# Designing a minibinder against archaeal ribosomal protein uL24

The surface that the binder covered on uL24, a protein of the archaeal large ribosomal subunit, was made of helices, loops and short stretches of strand, with nonpolar side chains lying among many charged ones. The binder was an 80-residue miniprotein of three helices. Every structure and outcome described here was computed, and nothing was measured.

Target sequence: MVTSSQPRKQRKYRYNAPLHIKSKFMTANLSEDLKKKYSKRSARVIVGDVVKIMRGDHAGTEGKVREVDVKREHVTVEGVSVAKADGKEEARPIHPSNLMITKLNLEDEKRVASLERK

Starting binder: QEEEEREENAREILYLLYYMADLLDDFMDTDDRRLKKEILRDFREYFRELEERRPKDDEEYESLYRMAERTLRDMEADLQ

The two are predicted to dock like this:
């Protein structure tokens, strides 16, 4: 047997740099069908994904993701809004931990590659 | 209008960073040098796209860009 792996910790700053990239996560759980298909528990939410709200006043509502705000860790979903006193509808920000992805937006081949890479 | 274009560019940058993080994870999880080279090739391509989308006067972007650049250098050094 050939020992080919390098110690992952001998370049400390190398491993820490990827963690900064990952800290921009906006992950949500995948539906059971999607978990089986891709062998992954979760994926980062992007615009165009169809999600189901799992908790709160809008629990059970399903809609397409309209906006992703990574700094505030919120997304907005089509059809999920709050009426303001002035009569305007304002999209309700929802934290990704309260979402389940039920259909993935696969228009971006880079995302497909990420989902399918073993 | 200008605001919309800036928001869309920021979103595209975010997605590139997502995909680059996934590439790095897979690079670190395999001992197959051929696969590592394919991953590095894709990482370089995404890094070039990241650079092409560089916004003006964005310190958060500059920090992420430098992290991505260091990551790229480390992956290159790993493969010689």
């Amino acid at each position: 047997m050939v020992t080919s792996s390098q110690p992952r910790k001998q370049r400390k700053y190398r491993y820490n740099a990827p963690l900064h990239i990952k800290s921009k996560f906006m992950t949500a759980n995948l539906s059971e069908d999607l978990k089986k298909k891709y062998s992954k528990r979760s994926a980062r939410v992007i615009v165009g994904d169809v999600v189901k709200i799992m908790r709160g006043d809008h629990a059970g509502t399903e809609g397409k993701v309209r906006e992703v705000d990574v700094k505030r860790e919120h997304v907005t979903v089509e059809g999920v809004s709050v009426a303001k006193a002035d009569g305007k509808e304002e999209a309700r920000p929802i934290h990704p931990s309260n979402l389940m992805i039920t259909k993935l937006n696969l228009e971006d081949e880079k995302r497909v590659a990420s989902l399918e890479r073993k | 209008q200008e605001e919309e274009e800036r928001e869309e560019n920021a979103r595209e940058i975010l997605y590139l960073l997502y995909y680059m993080a996934d590439l790095l994870d897979d690079f670190m999880d395999t001992d197959d040098r051929r696969l590592k080279k394919e991953i590095l090739r894709d990482f370089r391509e995404y890094f070039r796209e990241l650079e092409e989308r560089r916004p003006k006067d964005d310190e958060e972007y500059e920090s992420l860009y430098r992290m991505a650049e260091r990551t790229l250098r480390d992956m290159e050094a790993d493969l010689q």

Binder helix 1 supplied most of the starting interface. Its L14, Y15 and Y18 lay against target V70, I46 and R44, respectively, while its L16, Y19, D22, L23 and D26 met the target stretch from D108 to R117. From helix 2, Y46 and E49 reached target K110. Each round altered the best design so far, initially this one, and changes were carried forward only when predicted binding improved.

## The middle of helix 1 and the neighbouring helices

Round 1 tried D22Y, which left the starting design the far better predicted binder. Binder D22 had formed a salt bridge with target R44 and a hydrogen bond with target S114. With tyrosine there, no reliable complex emerged. A small carboxylate suits this polar site, and a bulky neutral ring probably could not serve both partners.

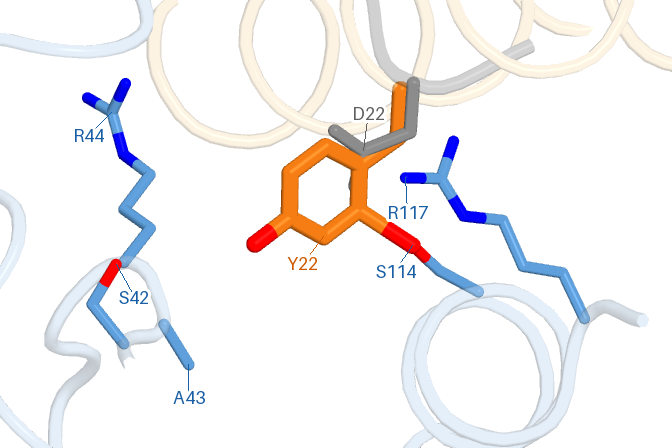
Binder D22Y near target R44, S114 and R117, with the old side chain gray, the new one orange and target residues blue. Each close-up shows one of several predicted models, with close polar atoms joined by dashes; the text counts only contacts that most of the models share.

Introduced in round 2, D74N gave a predicted affinity that was essentially conserved. Binder D74, on helix 3, had only grazed target R14, and asparagine made no lasting contact, suggesting that this charge mattered little.

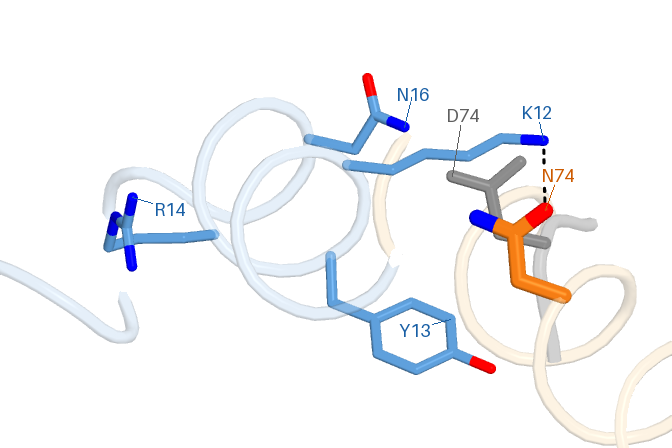
Binder D74N near target Y13, R14 and N16.

In round 3, the binder with D22S+L24F+E60K was predicted to underperform the starting design by a wide margin. Its placement on the target was uncertain. Of the three original binder residues, only D22 had made steady contact, so losing its charge was a plausible cause, though the changes were not separated.

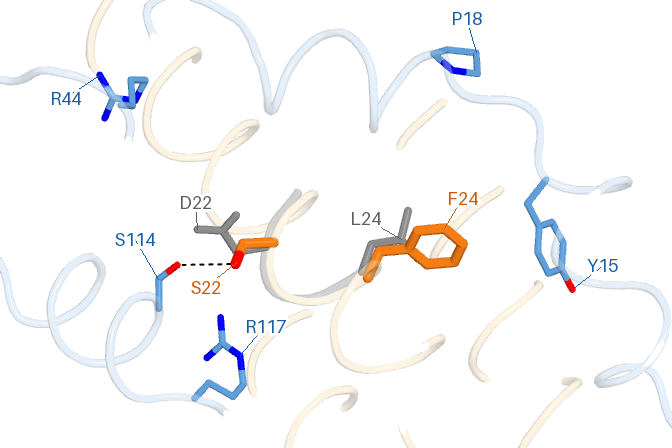
Binder D22S and L24F with target Y15, P18, R44 and S114.

Round 4 tried D22Q+L23V, and the starting design remained much the stronger in prediction. No dependable binding arrangement was found. Glutamine can hydrogen-bond but cannot form a salt bridge with target R44. Valine is shorter and less suited to a helix than binder L23, which had rested on target R117. Either could have hurt.

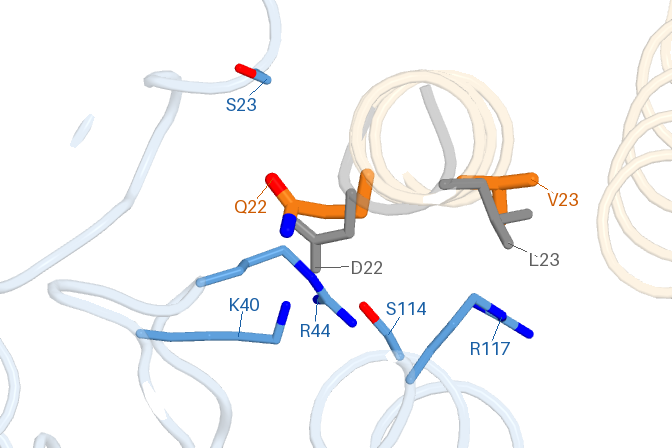
Binder D22Q and L23V near target R44, S114 and R117.

Introduced in round 5, Y19E+L24K severely compromised the predicted affinity. Binder Y19 had hydrogen-bonded to target D108 and lain against D108, K110 and R111, whereas binder L24 had no steady partner. The new complex was uncertain, but glutamate would remove the ring and might be repelled by target D108.

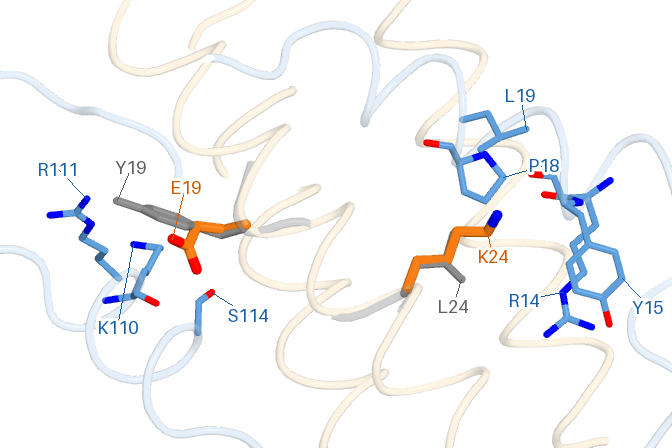
Binder Y19E and L24K, laid onto the earlier design's pose, with target Y15, P18, K110 and R111.

In round 6, the binder with D22E+D25P fell far short of the starting design in modelled binding. It could not be placed with confidence. Glutamate kept the charge but lengthened the side chain, and proline, replacing a residue without steady target contact, may have distorted helix 1. Whether glutamate alone would be tolerated stayed open.

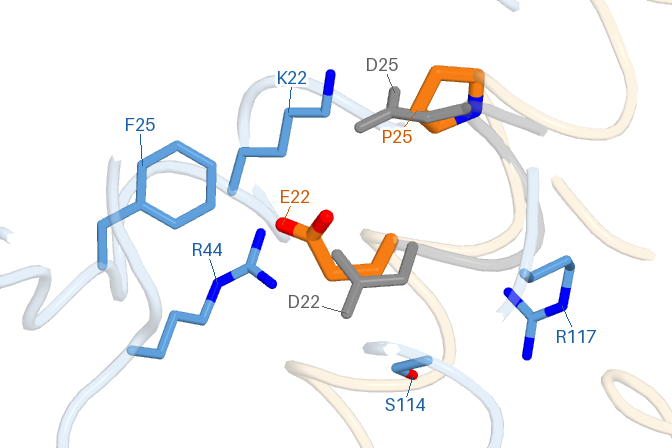
Binder D22E and D25P, laid onto the earlier design's pose, with target K22, R44 and S114.

Round 7 tried Y46L+E60Q+L64M, leaving the starting design far ahead in predicted binding. Binder Y46 had leaned on target K110, while E60 and L64 on helix 3 had no regular partners. Losing the ring against the lysine was one possible cause, but there was no trustworthy complex to confirm it.

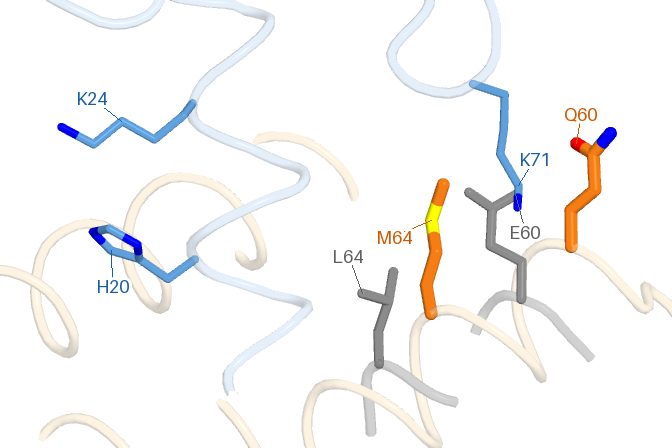
Binder L64M and E60Q with target H20, K24 and K71.

Introduced in round 8, Y18Q+D22H+D25Y greatly weakened the computed affinity. Binder Y18 and D22 had both engaged target R44, one by packing and the other by charge. Replacing both may have undone that attachment, although the variant's position was too uncertain to tell.

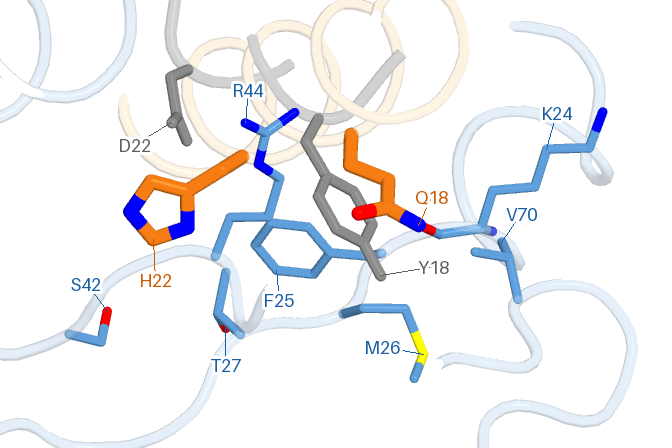
Binder Y18Q and D22H near target M26, R44 and V70.

In round 9, the binder with D78E roughly matched the starting design in predicted binding. Binder D78, on helix 3, had made no steady contact, and the longer glutamate hydrogen-bonded to target Y15. Such a bond may gain little where water competes for both partners.

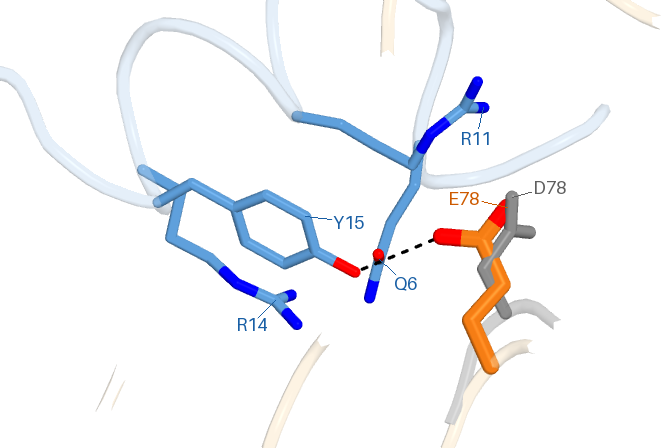
Binder D78E near target R11, R14 and Y15.

## The aromatic face of helix 1

Round 10 tried L14M+Y19F+D29E, and the starting design stayed the better predicted binder. Binder M14 reached target V68 as well as V70, and position 29 remained out of contact. Binder F19 still lay on target K110 and R111 and also touched S114, but lacked the hydroxyl that had bonded to target D108. That loss may have outweighed the added packing.

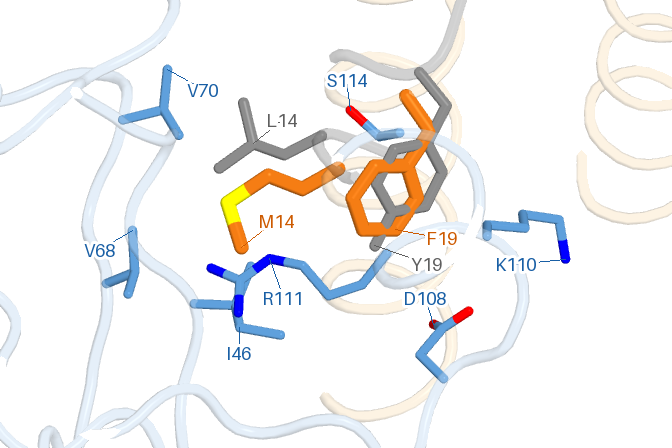
Binder Y19F and L14M with target V68, V70, D108 and K110.

Introduced in round 11, Y18W+L24S improved the predicted affinity, and both changes were carried forward. Binder Y18 had rested on target R44. The larger W18 spread across target S23, M26, R44, I46 and V70, and its backbone hydrogen-bonded to R44. Binder S24 only brushed target Y15 and N16, while binder D25 gained a hydrogen bond to target H20. Fuller coverage of a partly nonpolar patch was a likely contribution, but this round did not isolate it.

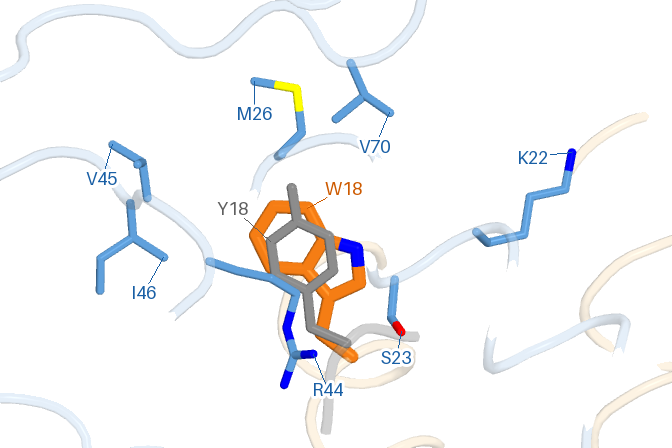
Binder Y18W among target S23, M26, R44, I46 and V70.

In round 12, the binder with A21R was predicted to roughly match the new best design so far. Binder A21 had sat against target L19. Arginine instead hydrogen-bonded to target H20 and S23, but it approached the positive target R44, and the bond from binder D25 to target H20 disappeared. The gains and costs may have cancelled.

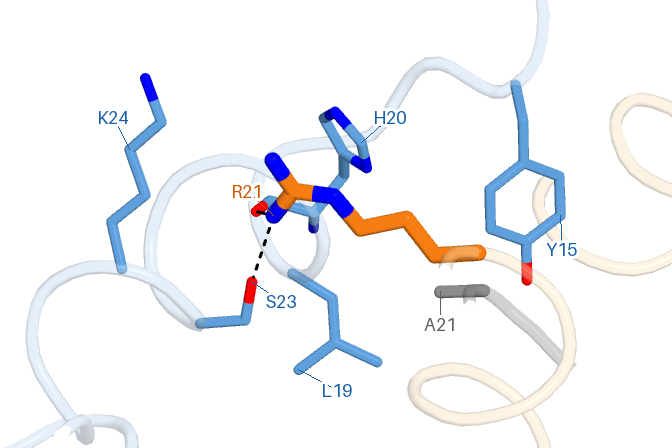
Binder A21R near target L19, H20 and S23.

## Charges on helices 1 and 2

Round 13 tried E12R, with which the best design so far was outperformed in predicted binding. Binder E12 had held a negative charge close to target D108. Arginine turned that likely repulsion into a salt bridge, and the change was kept.

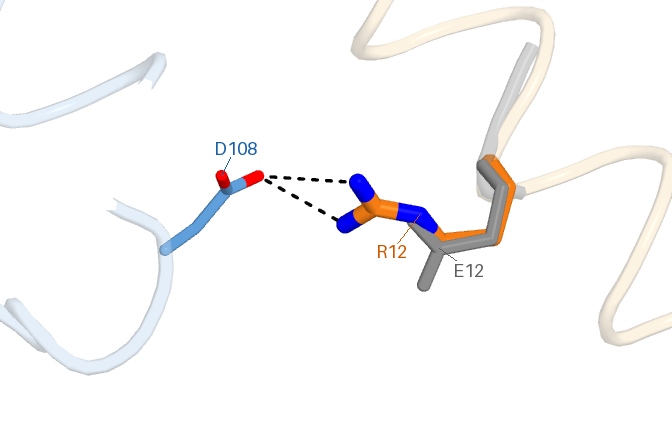
Binder E12R beside target D108.

Introduced in round 14, E49G compromised the computed affinity. Binder E49 had formed a salt bridge with target K110, which glycine could not replace, and glycine may also have loosened helix 2. A new contact between binder L64 and target K22 evidently did not compensate.

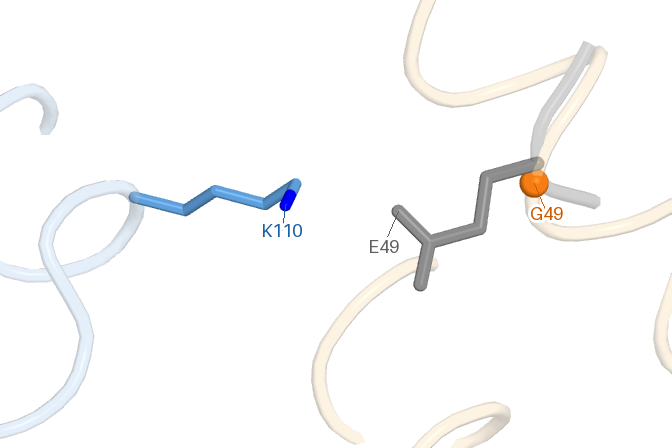
Binder E49G beside target K110.

In round 15, the binder with A10E was about level with the best design so far in modelled binding. Neither side chain at this helix 1 position made persistent contact with the target, which probably explained the indifference.

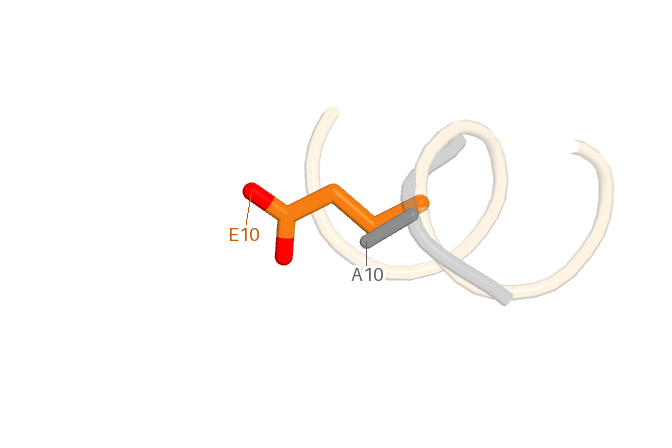
Binder A10E, with no target residue close enough to be drawn.

## The patch around target I21 and V70

Round 16 tried E8R+L14Y+E38Q, and the best design so far was surpassed in predicted binding, so all three changes were carried forward. Binder L14 had by then been touching target I21 and V70, and tyrosine kept both while extending to target K71. Binder positions 8 and 38 had no steady contacts before or after. Elsewhere, binder R11 settled against target V68, and binder E45 paired with target K110. The ring's reach offered a possible explanation, but the two charge changes may also have contributed.

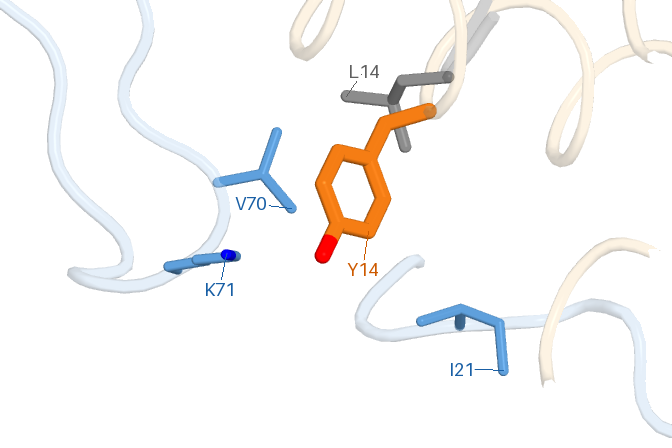
Binder L14Y with target I21, V70 and K71.

Introduced in round 17, L17I+E49D+Y61F left the expected affinity about the same and was not kept. Binder I17 lay against target L19, which leucine had only skimmed, and binder D49 preserved the salt bridge to target K110. Binder F61 lost a faint contact with target K71, and binder Y14 and M28 slipped off target K71 and Y13, respectively. These shifts seemed to balance.

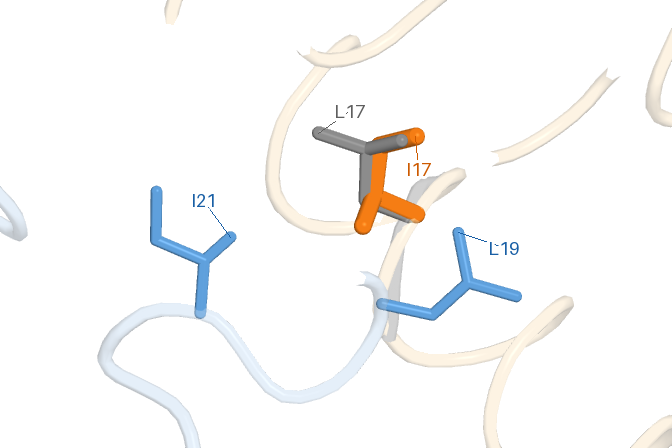
Binder L17I near target L19 and I21.

In round 18, the binder with R11Q+Y14K+D78I was predicted to underperform the best design so far by a large margin. Binder R11 had covered target V47 and V68, but glutamine scarcely reached V68. Binder K14 only grazed target V70, giving up the ring's packing on I21, V70 and K71, and binder I78 lost the contact with target Y13. The salt bridge from binder E60 to target K71 also vanished. Packing thinned at all three sites, so no single change could be blamed.

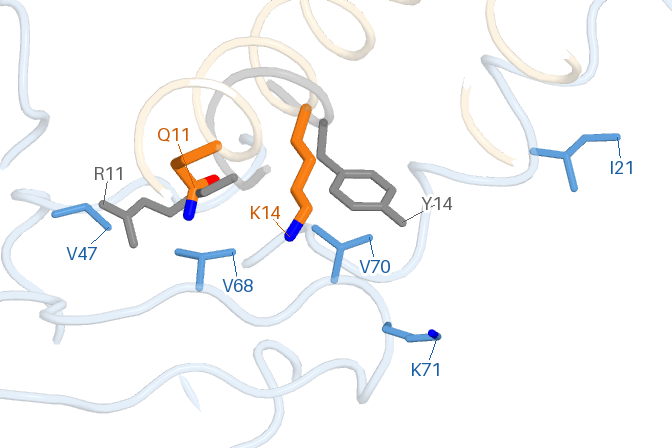
Binder Y14K and R11Q with target I21, V47, V68, V70 and K71.

Round 19 tried W18Y, which left the best design so far much the better predicted binder. Tyrosine still touched target S23, M26 and R44, but lacked tryptophan's packing on target V70 and its hydrogen bond to the backbone of target I21. Binder R11 also lost target V68, and binder Y14 lost target I21 and K71. This reversal isolated the value of W18 and suggested that its larger ring helped seat its neighbours.

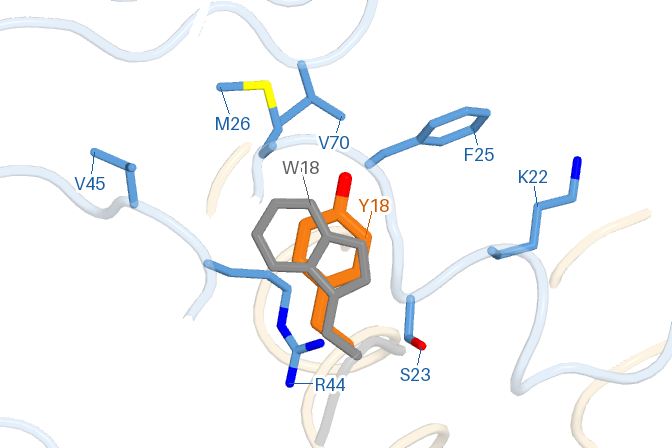
Binder W18Y among target S23, M26, R44 and V70.

## The whole interface

The overall best design came from round 16 and carried E8R+E12R+L14Y+Y18W+L24S+E38Q. It was predicted to bind far better than the start, with a confidently modelled interface.

Final binder: QEEEERERNARRIYYLLWYMADLSDDFMDTDDRRLKKQILRDFREYFRELEERRPKDDEEYESLYRMAERTLRDMEADLQ

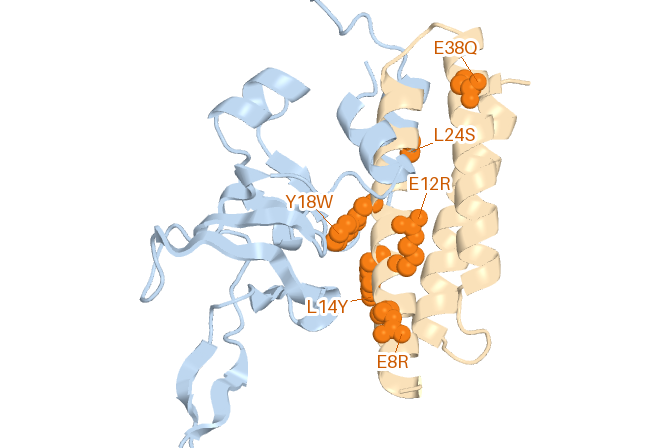
The final complex, with the target pale blue, the binder pale orange and side chains that differ from the start as orange spheres.

The predictions favored an interface carried by helix 1, with large aromatic side chains on the target's nonpolar patch. Tryptophan at binder position 18, against target M26, R44 and V70, had the clearest support. Binder Y14 over target I21 and V70, R11 along target V47 and V68, Y19 bonded to target D108, and Y46 on target K110 were supported only by combined changes.

Around that core, the predictions favored complementary charges: arginine at binder position 12 for target D108, aspartate at 22 for target R44 and S114, and an acidic residue at 49 for target K110. They disfavored shrinking the ring at 18, placing an acid beside target D108, or removing the charge at 22 or 49. Extra hydrogen bonds from binder positions 21 and 78 brought no clear predicted gain.